The surface this nanobody covers on BolA, a cell division protein from Gammaproteobacteria, combines a helical face with the edge of a β-sheet. The helical part mixes polar and hydrophobic side chains, while the sheet exposes backbone groups that can pair with another strand.

The target sequence is: MESDKIKEMLASALGDCDIEVDITGNKLVLRLVSDIFEGLSQVKRQKKVYAILNDMVTSGEVHAVTMYTSTPREIGR

The starting nanobody is: QVQLQESGGGLVQPGGSLRLSCAASGSIKGMGMVGWYRQVPGKERELVATIFTHGIKFFADSARGRFTISRGNAKNTVYLQMNNLKPEDTAVYYCWSGGISDDDTDTWGQGTQVTVSS

Computed backbone of the complex, before any changes:
């Protein structure tokens, strides 16, 4: 499981998004900041990201994912 | 059909910890996505954390590094472990449940009060 590969996969699916990836063993921490979350409820944001990651989790490549989603406005730009 | 019951709230001093529990009864279909919201009177509900089937978790920035979310062994219970509590964490905490598919409906618990005060 490689940080750059995860970033590329998320960038491809999400488009313009600031992506921070932190990998500890088989645990993954993601911080995503993008205007694509604007107007979306937190549930919709989470479902959008979950759809991208589901195959990695069900394949056993990743056992746990923790993620944070924000717009640039929500974090002060 | 599904009913959610929160427990574990209470009064705690700053720096303290609480573990909130959300127990489901009735039909547990739609427990693929379970989360915690909190609400300060007069403000909108704020997402705190969510857990999906297979261990995917989401956290609000305000919860980063201080809160953990997990499922119980029976899979009908979800826990929110809150550590290093601060006065701004004071709120009514609501459990909610939703499924991943369009057929699942969202369900909310009645809420449990958490008060962080010296």
């Amino acid at each position: 499981m490689e940080s750059d590969k995860i970033k590329e996969m998320l960038a491809s699916a999400l488009g313009d998004c600031d992506i921070e990836v932190d990998i500890t063993g088989n645990k993954l921490v993601l911080r995503l900041v993008s205007d694509i979350f604007e107007g979306l409820s937190q549930v919709k944001r989470q479902k959008k990201v979950y759809a991208i990651l589901n195959d990695m989790v069900t394949s056993g490549e990743v056992h746990a994912v923790t993620m944070y989603t924000s717009t640039p406005r929500e974090i002060g730009r | 059909q599904v009913q959610l019951q929160e427990s574990g709230g209470g009064l705690v001093q700053p720096g303290g910890s609480l573990r909130l529990s959300c127990a489901a009864s009735g039909s547990i279909k739609g427990m693929g996505m379970v989360g915690w919201y909190r609400q300060v009177p007069g403000k909108e509900r704020e997402l705190v954390a969510t857990i999906f089937t297979h261990g995917i978790k989401f956290f609000a920035d305000s919860a980063r590094g201080r809160f953990t979310i997990s499922r119980g062994n029976a899979k009908n219970t979800v826990y929110l472990q809150m550590n290093n509590l601060k006065p701004e964490d004071t709120a009514v905490y609501y459990c909610w449940s939703g499924g991943i598919s369009d057929d699942d409906t969202d369900t909310w618990g009645q809420g449990t009060q958490v008060t962080v005060s010296s």

Residues are numbered sequentially along each chain, with no antibody numbering scheme. All structures and outcomes here come from computer prediction, and none from an experiment.

At the outset, the binder's CDR2 pairs with target V65 and M67 and lays F52, I56 and F58 against the helical face. CDR3 reaches target V43, K47 and Y50. Each mutant is built on the best design so far, called the parent, and replacements are always in the binder.

The first mutant, K57→D in CDR2, leaves predicted affinity about the same. The lysine's backbone hydrogen-bonds to target V65 and M67, whereas the aspartate only grazes target H63 in a shifted pose. Binder F58 leaves target Q46 for L53 and V57, and other contacts come and go, so gains may offset losses. The parent stays.

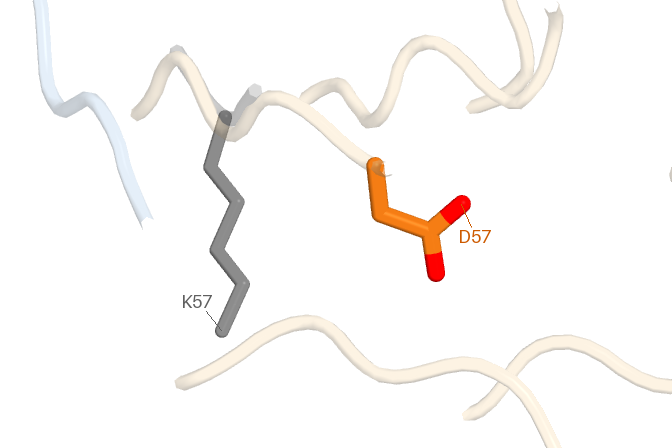
K57→D with the old binder laid onto the new pose, the old side chain in gray and the new in orange; target residues, blue in these close-ups, are too distant to be drawn. Here and below, any dashes link polar atoms that lie close in one sampled model; the text follows the consensus of the predictions, so the two can differ.

Combining G55→L, F58→L and F59→W in CDR2 is predicted to diminish binding. In the parent, G55 skims target A64 and V65, F58 rests on Q46 and M67, and F59 lies against T66 and Y68 while its backbone bonds to M67. The mutant has no reliable pose, so crowding near the strand and the loss of a ring at 58 are only possible explanations.

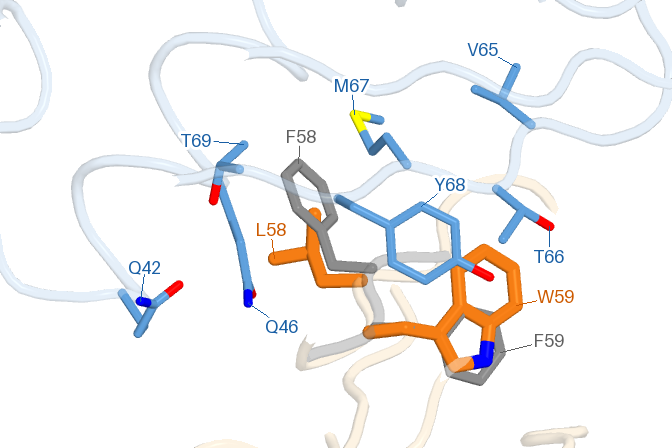
F58→L and F59→W laid onto the parent's pose, with target Q42, Q46 and V65 to T69.

With F52→I and F59→L, predicted affinity is lower. Binder F52 normally covers target Q46 and Y50, and F59 covers T66 and Y68. Smaller aliphatic side chains may fit these surfaces less well than flat rings, but the mutant cannot be placed with confidence and neither replacement can be blamed alone.

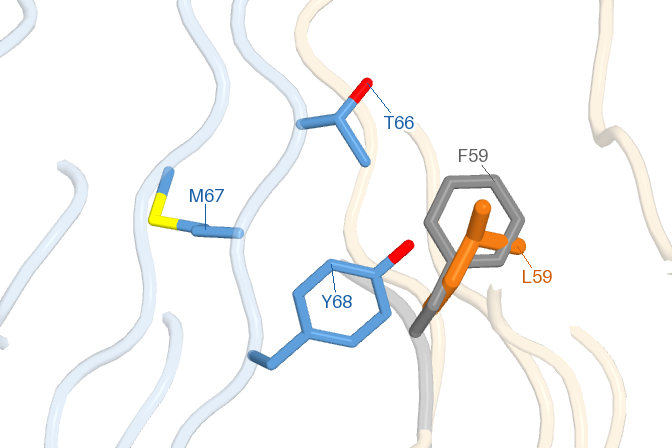
F59→L laid onto the parent's pose, beside target T66, M67 and Y68.

The modelled interface deteriorates with M33→I, F58→H and F59→L. The parent's M33, in CDR1, touches target V43 and K47, so this mutant alters a helix contact along with both phenylalanines by the strand. Histidine keeps a ring but is smaller and more polar. No dependable pose emerges to show which change matters.

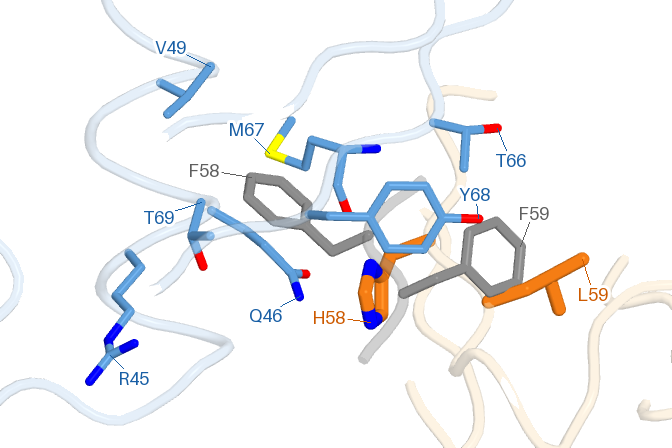
F58→H and F59→L among target R45, Q46, V49 and T66 to Y68.

Together, M33→V, H54→G and K57→T are predicted to boost binding. Valine gives up the methionine's hold on target V43 and K47, and glycine loses the histidine's contact with V57 and T58, only brushing V57 and H63. Threonine keeps the backbone pairing and adds hydrogen bonds to target T66 and the backbone of V65. Elsewhere, binder F52 gains target K47, and the backbone of binder T53 bonds to target Y50. A short polar side chain plausibly suits the strand edge, though its contribution is not isolated. This mutant becomes the parent.

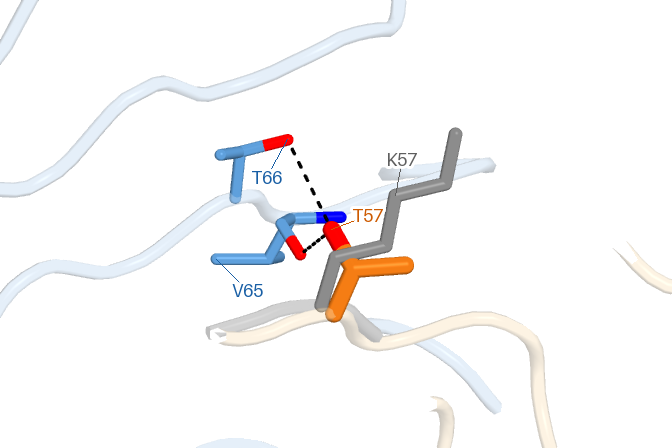
K57→T next to target V65 and T66.

On that background, T57→D with F58→W gives higher predicted affinity. Aspartate retains the strand pairing and the hydrogen bond to target T66, drops threonine's extra bond to V65, and forms a salt bridge with K27. Where F58 touched target Q46, V49 and M67, the larger tryptophan spans Q42, Q46 and Y68 and hydrogen-bonds to Q42, which phenylalanine cannot do. Binder F52 and I56 now reach M67, and binder R64 no longer sits near the like-charged target R31.

Aspartate at 57 brought no gain in the starting design, so its value probably depends on its neighbours. Both replacements are carried forward in the new parent.

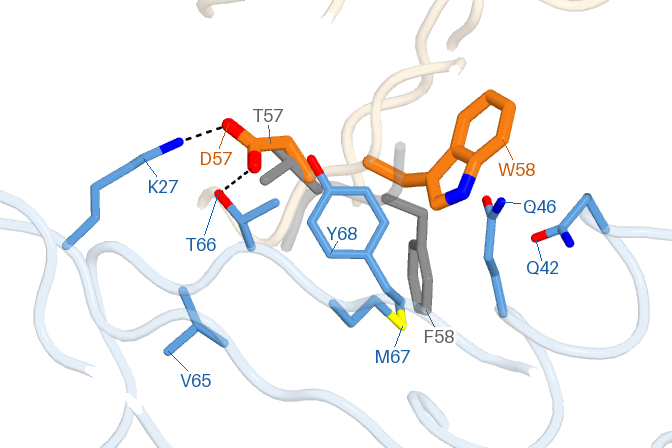
T57→D and F58→W with target K27, Q42, Q46 and V65 to Y68.

F59→Y makes no clear difference to the modelled interface. By now F59 only lightly touches target T66 and Y68, and tyrosine sits more firmly on T66. The added hydroxyl seems tolerated without being useful, and the parent keeps phenylalanine.

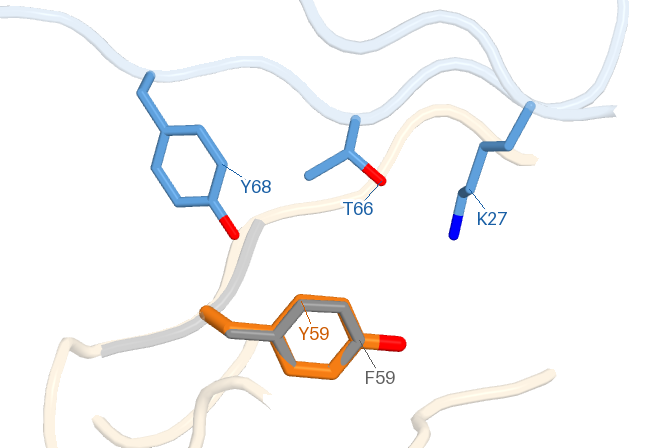
F59→Y near target K27, T66 and Y68.

Predicted affinity holds roughly steady with G54→Q. Glycine skims target V57 and H63, and glutamine merely skims H63, so the longer side chain finds little to hold. Binder T53 loses its bond to target Y50 and binder I56 its contact with M67, at no evident cost. Glycine stays.

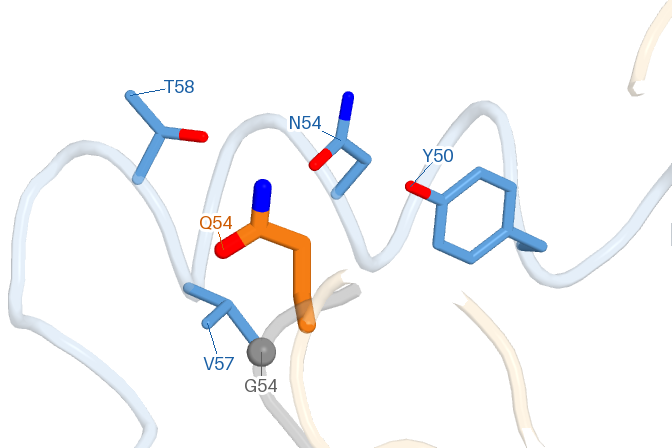
G54→Q with target Y50, N54, V57 and T58.

The combination F52→P, G54→N and F59→L is predicted to diminish binding sharply, and leaves no trustworthy pose. The parent's F52 lies against target Q46, K47, Y50 and M67, linking helix and strand, while G54 and F59 make only light contact. Proline cannot cover that area and constrains the backbone, which makes it a likely, though unproven, cause.

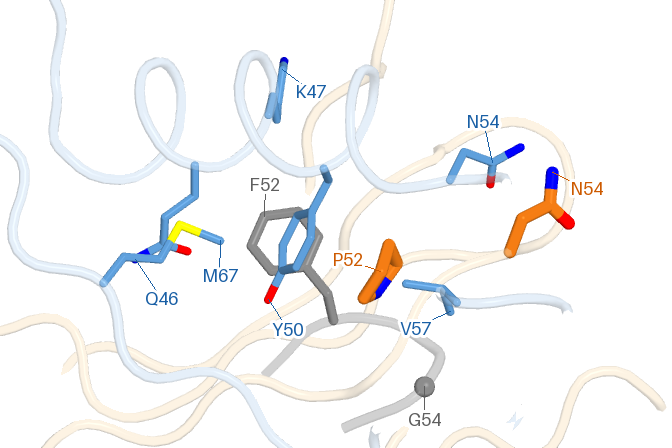
F52→P and G54→N with target Q46, K47, Y50, N54, V57 and M67.

With F52→L and F59→I, predicted affinity is much lower. Both positions stay hydrophobic, yet the binder again has no settled placement. This suggests that hydrophobicity alone cannot replace the rings, whether the one wedged beside target Y50 or the one near T66 and Y68.

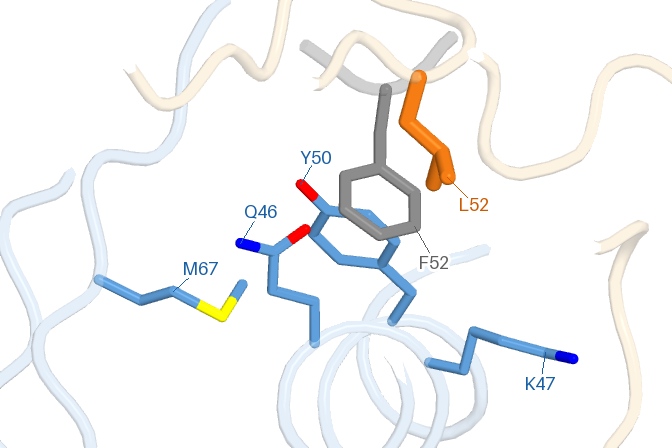
F52→L beside target Q46, K47, Y50 and M67.

In CDR3, D104→S leaves the modelled interface about as good as before. The aspartate has no lasting target contact, and serine just reaches target K47. Binder R64 also returns to the vicinity of target R31. Position 104 appears peripheral, and the parent is unchanged.

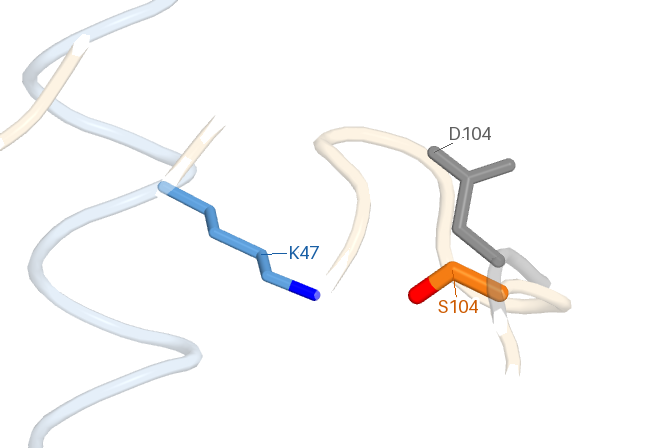
D104→S near target K47.

Nearby, D102→T has little effect on predicted affinity. Aspartate sits at the fringe of target K44 and K47, and threonine makes no consistent contact. Opposite charges so loosely associated probably contribute little, and the replacement is not kept.

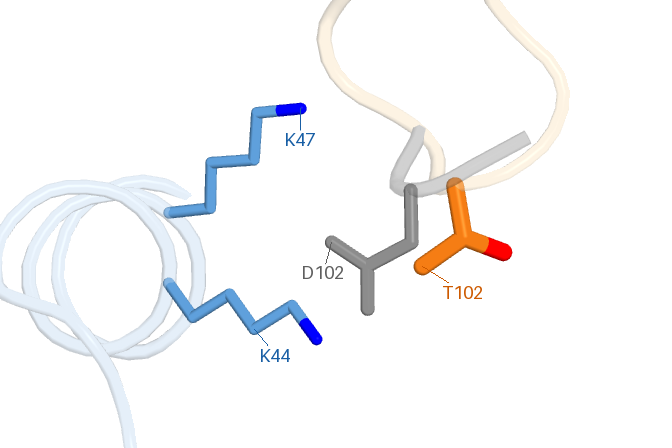
D102→T with target K44 and K47.

The modelled interface deteriorates badly with F52→V, I100→G and S101→F. Valine shrinks the central ring to a short branch, glycine removes a CDR3 side chain that leans on target Y50, and phenylalanine adds bulk where serine grazed K47. Stripping cover from Y50 could explain the result, but the pose is too uncertain to confirm it.

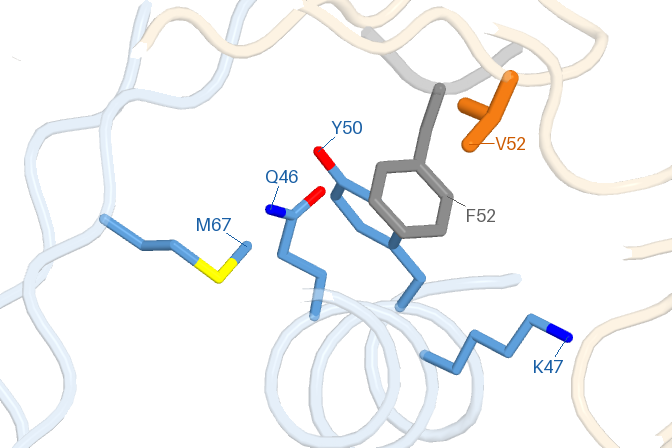
F52→V with target Q46, K47, Y50 and M67.

Pairing V33→I with W58→F makes predicted affinity far lower, with no convincing pose. Binder V33 hardly reaches target K47, whereas W58 provides the hydrogen bond to Q42 and broad contact with Q46 and Y68. Earlier parents managed with F58, however, so the smaller ring is an incomplete explanation. It may suit D57 poorly, or isoleucine at 33, also present in an earlier weakened mutant, may be disruptive.

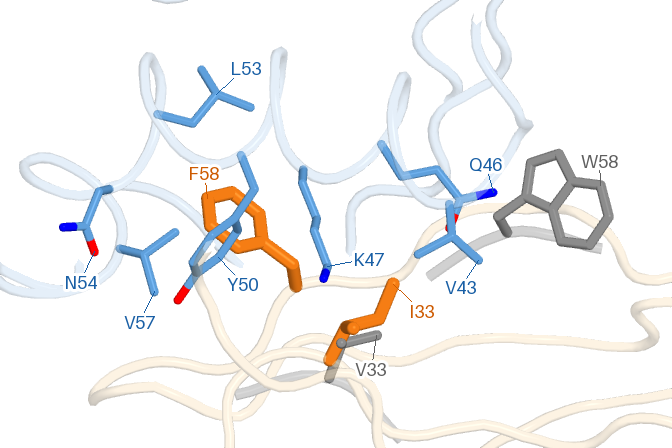
W58→F and V33→I laid onto the parent's pose, with target V43, Q46, K47, Y50, L53, N54 and V57.

I100→L and D102→L leave predicted binding essentially level. Leucine at 100 rests on target Y50 as isoleucine did. Leucine at 102 lies against K44 and K47, which aspartate only approached, but the extra contact brings no clear benefit and the parent stands.

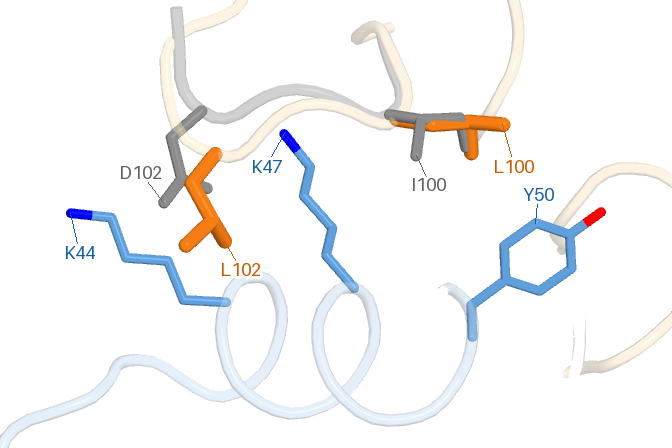
I100→L and D102→L with target K44, K47 and Y50.

With T53→P in CDR2, the modelled interface improves. Threonine's backbone hydrogen bond to target Y50 gives way to direct contact between the proline and that tyrosine, and binder T50 settles against target Q46. Proline often sits well on aromatic rings and may also stiffen the loop. As the only replacement here, it earns the credit and is kept.

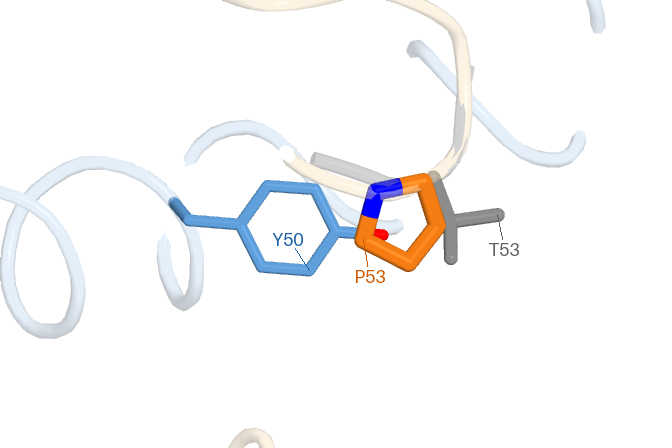
T53→P against target Y50.

That mutant is the best design overall, carrying M33→V, T53→P, H54→G, K57→D and F58→W relative to the start. Its predicted affinity is far higher than the starting design's, though confidence in the modelled interface is only moderate.

Its sequence is: QVQLQESGGGLVQPGGSLRLSCAASGSIKGMGVVGWYRQVPGKERELVATIFPGGIDWFADSARGRFTISRGNAKNTVYLQMNNLKPEDTAVYYCWSGGISDDDTDTWGQGTQVTVSS

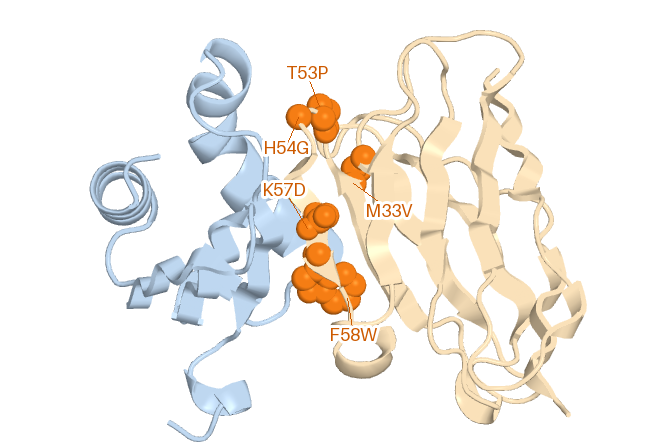
The final complex, with the target in pale blue, the binder in pale orange and side chains that differ from the start as orange spheres.

For this target, the predictions favor a CDR2 that grips helix and strand together. On the helical face, that means phenylalanine at binder 52, proline at 53 against target Y50, and a hydrophobic side chain at 56 reaching Y50, L53, V57, V65 and M67. Along the strand, they favor backbone pairing and a short polar residue at binder 57, best as an aspartate facing target K27 alongside a tryptophan at 58 that bonds to Q42. Binder 59 accepts phenylalanine or tyrosine. Supporting contacts come from binder T50 on target Q46, R64 on Y68, W96 on V43, the G99 backbone on K47, and isoleucine or leucine at 100 on Y50.

The changes tried at binder 102 and 104, and glutamine at 54, offer little. The predictions argue against non-aromatic side chains at 52 and 59, shrinking the ring at 58, and isoleucine at 33, although each of those was tested only alongside other replacements.